Q: The target is polygalacturonase from rosids.

Target sequence: MVFISLLILINNSSDSTCIEDCSIAMGHDAIALKSGWDEYGIAYGRPTTNVHIRRVNLQSSSGSSLAFGSEMSGGISNVCVEQVHLYNSFSGIEFRTTKGRGGYIQEIIISDVAMENIHTAFSATGQIGSHPDDHFDPNALPVLDHITLQNVIGTNITIAGSFTGIQESPFTSICLSNISLSTTPPASISWVCSNVSGFSQWVFPEPCPSLESSLLNSSSTCLSRLNSSPTQTAVL

Starting binder: GSKSNNVEILADSAQDDAIPPGEDVDVKIRIRNLGKKPLYVAAVIEEDDDGNLEVVLVISDDPDDVKDPVKIEAGDDEDIEAS

The two are predicted to dock like this:
Amino acid sequence: MVFISLLILINNSSDSTCIEDCSIAMGHDAIALKSGWDEYGIAYGRPTTNVHIRRVNLQSSSGSSLAFGSEMSGGISNVCVEQVHLYNSFSGIEFRTTKGRGGYIQEIIISDVAMENIHTAFSATGQIGSHPDDHFDPNALPVLDHITLQNVIGTNITIAGSFTGIQESPFTSICLSNISLSTTPPASISWVCSNVSGFSQWVFPEPCPSLESSLLNSSSTCLSRLNSSPTQTAVL
Amino acid sequence: GSKSNNVEILADSAQDDAIPPGEDVDVKIRIRNLGKKPLYVAAVIEEDDDGNLEVVLVISDDPDDVKDPVKIEAGDDEDIEAS
């Protein structure tokens, strides 16, 4: 028995790469953006940056429709995802890391998302238990920040969000805007959060208190707009 | 500008079903270079430690990062295939 994931490594430091107008259905992750992969035939420890993913349909029967990491040691940044349909997946959008990875996931904007039949709509975890090798530095703390999720409509969702950061390096500047998720059944616990902080506006179900700072007061922190050019990311 | 550029990726991924030994999995992804420099792309199928398959798509602005790359010029797109 074999599950298949699609892993994508992008090292384009000055220009934008666009993945668009396709449908991907996998047994595990449909798209997983990664960096720091030192295998033969793949880019060595280089960041994945300057990526635009748009107008895609993603299904992952046992994994994430869209994932970042857990191999992120080279960094993942400046990614714009828009106009995506995520369906029949265990996780909708997932960010994965752990102590010892180092690296970063930051400057991510994901907007105009339709979700249906997703167990966990948004997931970010600093507790991926296994490491791809035995030679990691447990003091190499990853950074996960400046991630904006906006304009999301979801139906038949079990858990709205699960953000479980790292105590020594909490997830920060998580920005949520205009998100409406219909949970099935109506959940008594819609969000799970630890070691995370951020901002939100017009998010239903209501997120954790640590994510409820007013987005209107975040102009210097949250990414509030996209440049119409895919080669640029707007930063406030 | 909007294009009707459907790249459909069909992978044998259905739940717990195994891919038969010796059967290829064909993955095709359209990649458009919106930048000002060439990109170098390859897609390979690798096996993880658990025997599951990973379709690894590598995209770099440095051809030395990519084994047997397909070059995508600035403003162009290509369908990248692994099997």
């Amino acid at each position: 028995m074999v599950f298949i994931s699609l892993l994508i490594l992008i090292n384009n430091s000055s220009d934008s790469t666009c993945i668009e107008d396709c449908s991907i259905a996998m047994g595990h992750d449909a798209i997983a953006l990664k960096s720091g992969w030192d295998e033969y035939g793949i880019a060595y420890g280089r960041p994945t940056t300057n990526v635009h993913i748009r107008r895609v349909n993603l299904q992952s029967s046992s994994g994430s429709s869209l994932a970042f990491g857990s191999e992120m040691s080279g960094g993942i940044s400046n990614v714009c995802v828009e106009q995506v349909h995520l369906y029949n997946s265990f996780s909708g959008i997932e960010f994965r890391t752990t102590k010892g990875r180092g690296g970063y996931i930051q400057e991510i904007i994901i907007s105009d998302v339709a979700m249906e039949n997703i167990h966990t709509a948004f997931s970010a975890t600093g507790q991926i238990g296994s490491h791809p090798d035995d030679h990691f530095d447990p003091n190499a703390l990853p950074v996960l920040d400046h991630i904006t999720l906006q304009n999301v409509i979801g139906t038949n969702i079990t858990i709205a969000g699960s953000f479980t950061g790292i105590q020594e390096s909490p997830f920060t500047s998580i920005c949520l805007s205009n998100i409406s998720l219909s949970t099935t059944p109506p959940a008594s616990i819609s969000w799970v959060c630890s070691n995370v902080s951020g901002f939100s506006q017009w998010v239903f179900p209501e997120p954790c208190p640590s994510l409820e700072s007013s987005l209107l007061n975040s102009s210097s922190t949250c990414l509030s707009r996209l440049n119409s050019s895919p080669t640029q990311t707007a930063v406030l | 500008g909007s294009k009707s550029n459907n790249v459909e990726i069909l992978a044998d991924s259905a739940q717990d079903d195994a891919i038969p030994p010796g059967e290829d999995v064909d993955v095709k992804i359209r990649i458009r270079n919106l930048g000002k420099k060439p990109l170098y792309v390859a897609a390979v199928i690798e096996e993880d430690d658990d025997g599951n398959l990973e379709v690894v798509l590598v995209i770099s602005d440095d051809p030395d990062d990519v084994k047997d790359p397909v070059k995508i010029e600035a403003g162009d797109d290509e369908d990248i295939e692994a099997s």

A: All structures and binding outcomes here are computed rather than measured, and may be mistaken.

Q: Would ordering G35->A, E54->L, V55->T and S60->H give me a better binder?

A: No, a worse one is predicted. Originally, binder E54 and V55 rest against target L7 and L6, with V55 also pairing backbones with the target's strand. The variant has no reliable pose, so contacts cannot explain the loss. The start remains the baseline.

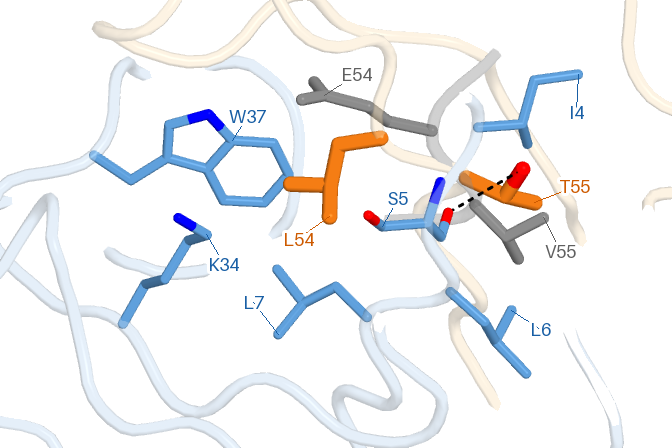
Binder V55->T and E54->L near target L6 and L7, with old side chains gray, new ones orange and target residues blue. In every panel, a dashed line is a polar contact in that particular model; the description keeps to bonds found in a majority of the models.

Q: What is the verdict on I31->V with K37->R: tighter, looser or the same?

A: About the same, as modelled, so neither is kept. Binder position 37, in a loop, goes from touching target D15 to forming a salt bridge with it, without evident benefit. Binder position 31 makes no lasting contact either way.

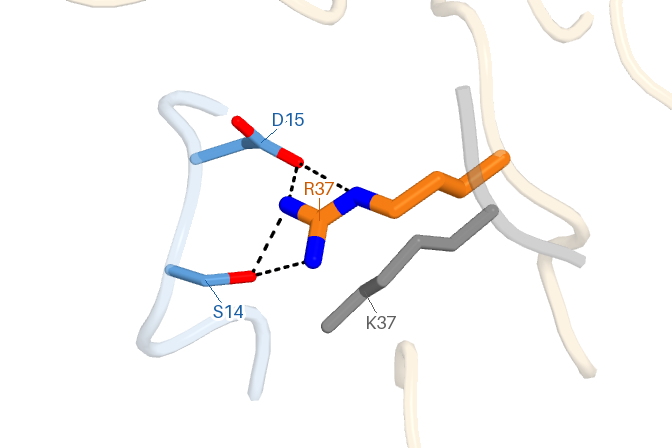
Binder K37->R beside target S14 and D15, with the old binder laid onto the new pose.

Q: Will G35->L let the binder engage the target more strongly?

A: No, less strongly by prediction, and the baseline stands. The binder's glycine only grazes target D15, and the leucine variant cannot be placed confidently. This loop may need glycine's small size or flexibility, which would also fit the earlier trial containing alanine.

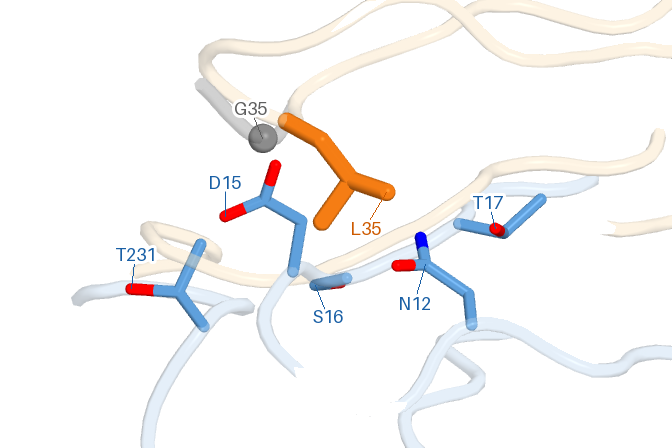
Binder G35->L near target D15, S16 and T17, with the variant laid onto the earlier pose.

Q: Would E8->Q give me a better binder than I have now?

A: Yes, it is predicted to be better, and it becomes the baseline. In the binder's first strand, glutamate has no stable contact, whereas glutamine brushes target E20 and D21. Removing a negative charge beside two acidic residues probably eases repulsion.

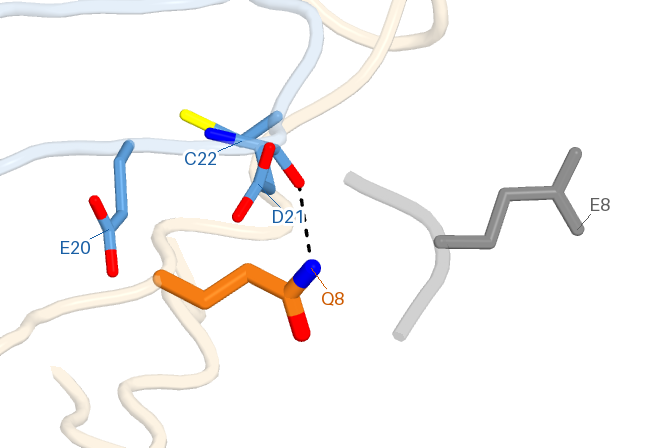
Binder E8->Q near target E20 and D21, with the old binder laid onto the new pose.

Q: Is binding tighter, looser or the same with V58->I?

A: Predicted binding is about the same, so valine stays. Either side chain, in the binder's fourth strand, leans on target I42. Binder A11 gains contact with target I24, to little apparent effect.

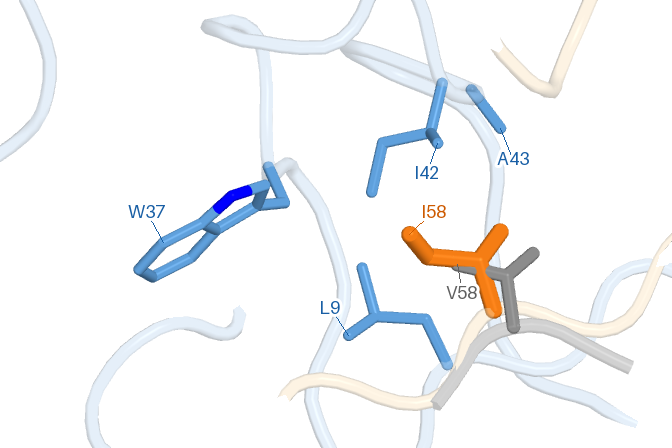
Binder V58->I among target L9, W37 and I42.

Q: Will A14->K with I19->L make the binder engage more strongly?

A: Yes, far more strongly in the prediction, and both join the baseline. In a binder loop, K14 now skims target A25, while L19 keeps isoleucine's backbone bond to target V2 and contact with target I4. Elsewhere, binder N6 and V7 gain hydrogen bonds to target D15 and S16, and binder V58 leaves target I42. The first strand's new bonds may explain the gain, but neither replacement can be credited alone.

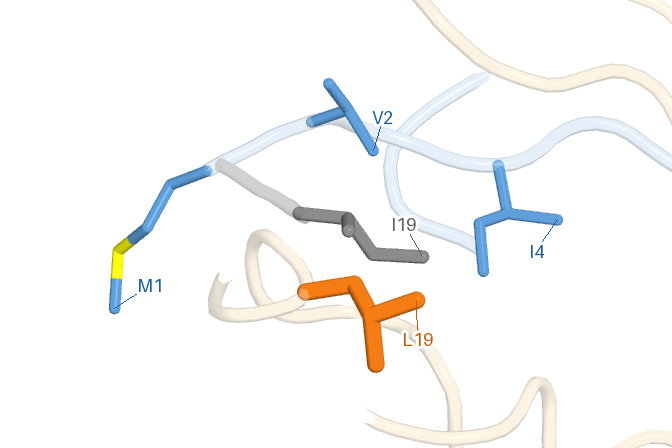
Binder I19->L beside target M1, V2 and I4.

Q: Would ordering D12->I, L19->I and V58->I get me a better binder?

A: Yes, a better one is expected, and all three carry forward. Binder position 12 trades a hydrogen bond to target S23's backbone for nonpolar contact with target M26. Binder I58 settles against target L9 and W37, while position 19 keeps its contacts. The pose shifts, with binder N5 pairing along target S16 and C18 in place of the first strand's recent bonds. Added hydrophobic contact plausibly helps, though V58->I alone made little difference earlier.

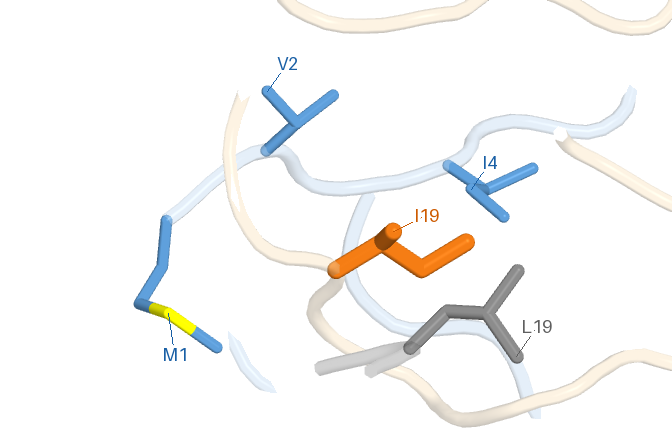
Binder L19->I beside target M1, V2 and I4.

Q: Your verdict on E54->D with S60->Q: tighter, looser or the same?

A: Looser, as computed, so both are dropped. Binder D54 escapes the like charge of target E71 and forms a salt bridge with target K34. However, binder Q60 lacks serine's hydrogen bond to target N11's backbone, and some packing against target I8 and W37 disappears. Those losses may outweigh the improved charge pairing.

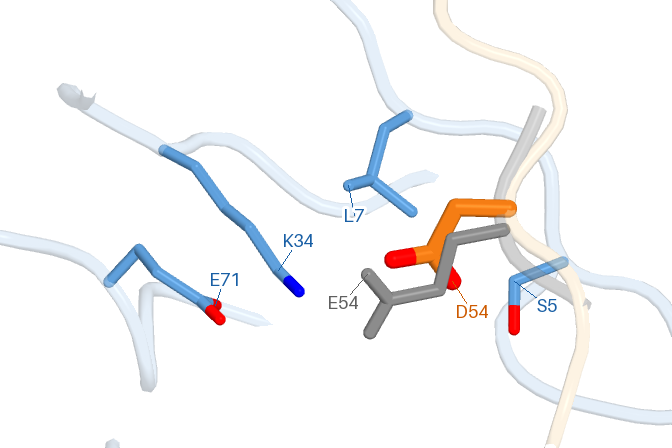
Binder E54->D near target L7, K34 and E71.

Q: Will S2->L, N6->I, L34->K and G51->M strengthen engagement?

A: Yes, stronger binding is predicted, making this the baseline. Binder K34 keeps leucine's contact with target E20 and adds salt bridges to target E20 and D21, despite the target's nearby R55. Binder I6 lies against target E20 instead of hydrogen bonding to it. Binder M51 gains a backbone bond to target F3 as binder N52 loses its hold there, and binder L2 makes no steady contact. Complementing the acidic patch is a likely contributor, though this trial does not isolate it.

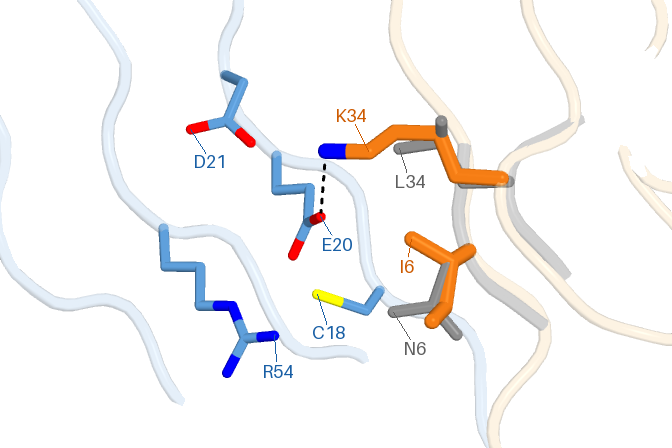
Binder L34->K and N6->I near target C18, E20 and D21.

Q: Would I get a better binder by ordering I6->K, L57->A and K67->Q?

A: No, an equivalent one is predicted, and the baseline holds. Binder position 6 leaves target E20 and sits near the like charge of target R54, while binder position 67 loses target Y40. Binder A57 retains the backbone bonds to target L7 and L9, which need no large side chain. New contacts, including binder Q15 with target M26, may compensate for the losses.

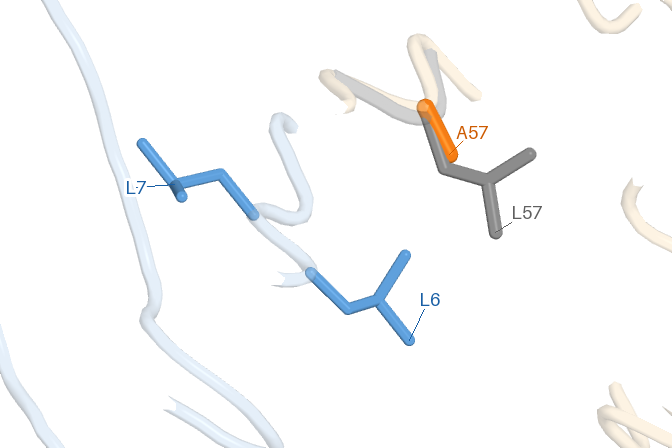
Binder L57->A beside target L6 and L7.

Q: Tighter, looser or the same for M51->Q?

A: Much the same, by prediction, so methionine stays. This binder loop residue bonds to target F3 through its backbone, which glutamine does too. Several contacts with target W37 lapse without a clear cost.

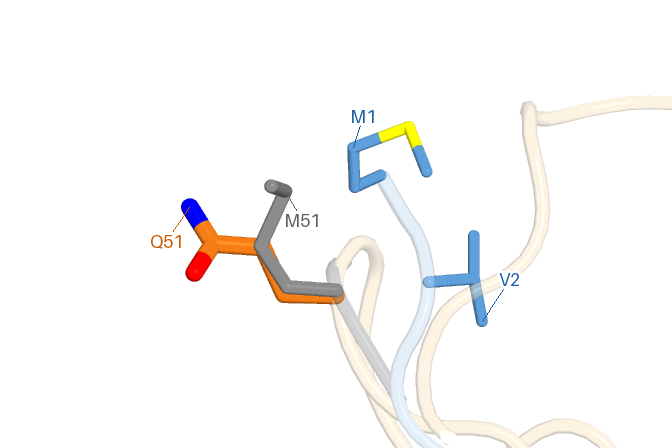
Binder M51->Q near target M1 and V2.

Q: Will M51->F let the binder hold on more strongly?

A: No, about as strongly in the model, and it is not adopted. The backbone bond to target F3 persists, although binder I58 loses target W37. Side-chain identity seems to matter little at binder position 51.

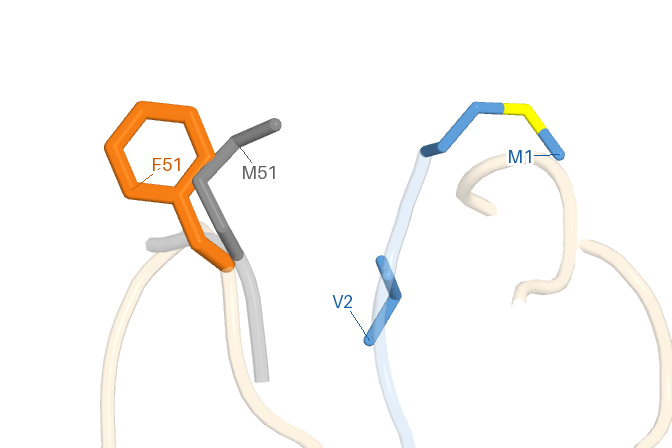
Binder M51->F near target M1 and V2.

Q: Would ordering N52->L, V55->S and I59->M improve my binder?

A: No, the prediction is an equivalent binder, leaving the baseline unchanged. Binder L52 still touches target H28, and binder S55 and M59 preserve the fourth strand's backbone pairing. The methionine also reaches target I10 and I19, perhaps offset by packing lost at target I4, E20 and W37.

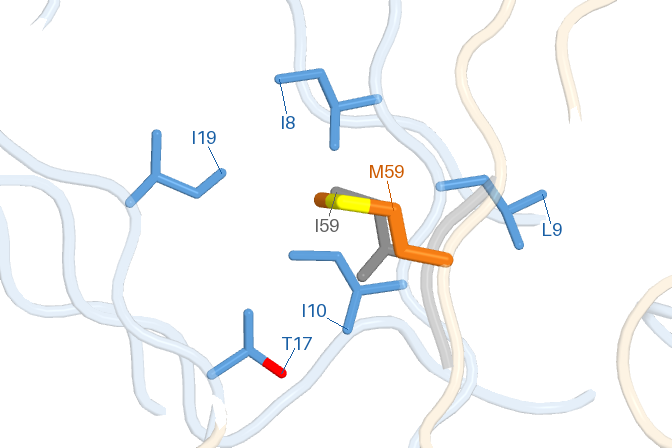
Binder I59->M among target I8, I10 and I19.

Q: How do you judge K3->Y, V7->I and Q15->S: tighter, looser or the same?

A: About the same, as calculated, so none is kept. Binder Y3 gains contact with target S16, C18 and H52, hydrogen bonding to the histidine. Binder I7 keeps valine's backbone bonds, and binder position 15 remains unengaged. Contacts with target M1, M26 and G27 are lost elsewhere, possibly cancelling the gain.

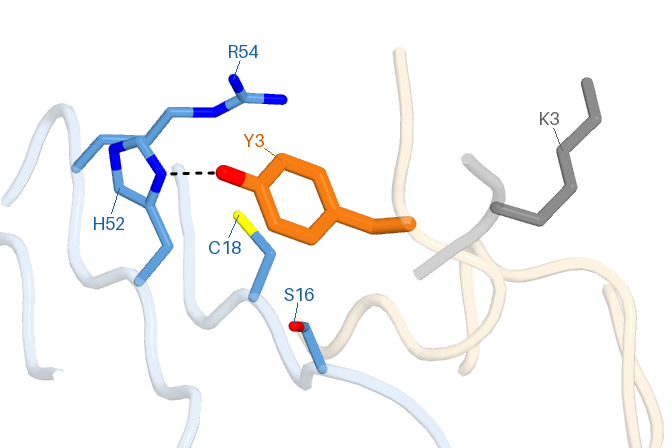
Binder K3->Y near target S16, C18 and H52.

Q: Will Q8->Y, K34->A, L53->F and V66->T engage the target more strongly?

A: No, far less strongly according to the prediction, so the baseline stays. Binder A34 loses the salt bridges to target E20 and D21, and binder position 8 moves from target D21 to E20. Binder F53 keeps leucine's contacts, while binder T66 gives up only a glancing touch on target I42. A poorer hold on the acidic patch is the likeliest cause, but the replacements are not separated.

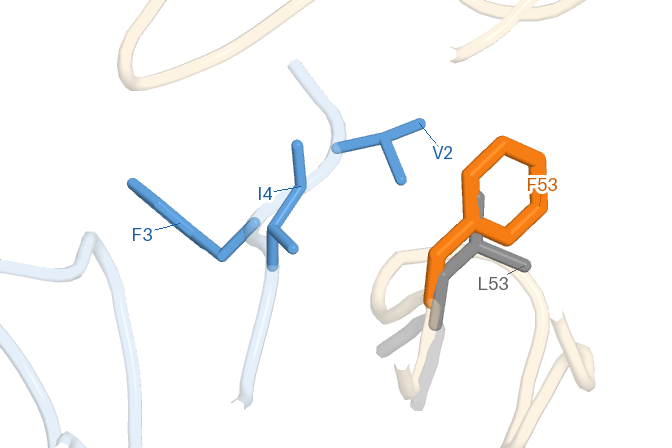
Binder L53->F beside target V2, F3 and I4.

Q: Would ordering V7->F, Q8->Y and I12->L give me a better binder?

A: No, a far worse one is predicted, and all are discarded. Binder F7 loses the backbone bond to target E20, binder Y8 again leaves target D21, and binder L12 keeps target M26 but loses I24. Binder K34's salt bridge to target E20 also breaks. Both large setbacks share Q8->Y, which makes the bulky tyrosine a suspect without proving it responsible.

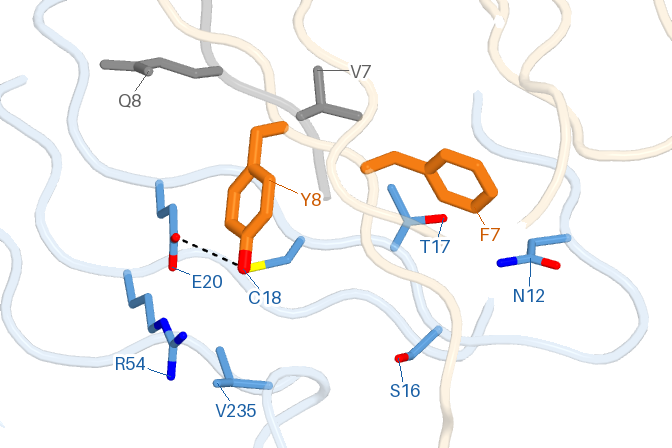
Binder V7->F and Q8->Y near target T17, C18 and E20.

Q: And the verdict on P20->T, L53->P, E54->Q and V56->A: tighter, looser or the same?

A: Looser, as modelled, so the baseline is retained. Binder P53 has no amide hydrogen to donate and loses the backbone bond to target F3, as does binder M51. Binder T20 loses target M1, and binder A56 exchanges target K34 and W37 for L7. Binder Q54 gains a hydrogen bond to target K34, but frayed strand pairing may outweigh it.

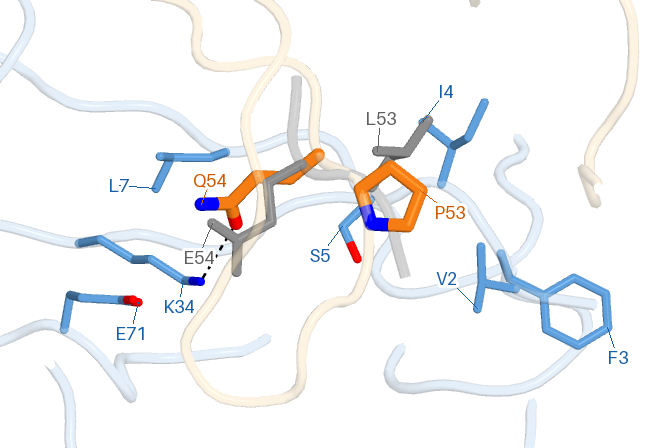
Binder L53->P and E54->Q near target F3, S5, L7 and K34.

Q: Which design comes out best overall?

A: The one carrying S2->L, N6->I, E8->Q, D12->I, A14->K, L34->K, G51->M and V58->I. It is predicted to be far better than the start, with a confidently modelled interface.

Its sequence: GLKSNIVQILAISKQDDAIPPGEDVDVKIRIRNKGKKPLYVAAVIEEDDDMNLEVVLIISDDPDDVKDPVKIEAGDDEDIEAS

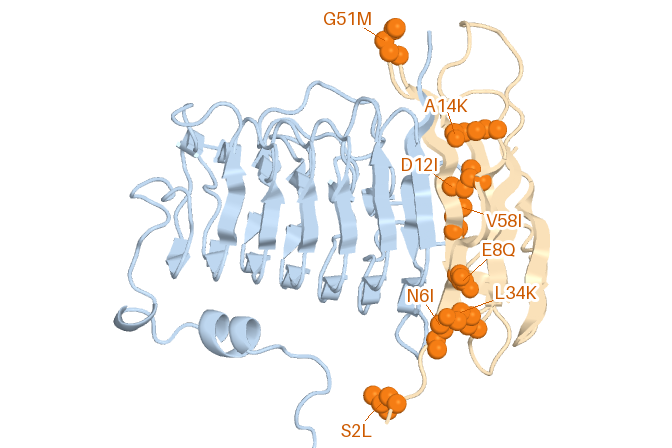
The whole final complex, with the target pale blue, the binder pale orange and side chains that differ from the start as orange spheres.

Q: What does this target want from a binder?

A: The predictions favor two strands that pair backbones with it: binder positions 5 and 7 along target S16, C18 and E20, and binder positions 53, 55, 57 and 59 along target F3 to N11. Several of these tolerate different side chains when the pairing survives.

They also favor branched hydrophobic side chains: binder I9 and I12 around target I24 and M26, binder I19 on target I4, and binder V56 and I58 against target W37. Near the target's acidic E20 and D21, they prefer neutral glutamine at binder position 8 and lysine at 34, although only the glutamine's benefit is isolated.

They disfavor glutamate at binder position 8 and leucine in place of binder G35. With less certainty, since these come in combinations, they also argue against tyrosine at binder position 8, proline at 53, removing the charge at 34 and losing binder S60's hydrogen bond.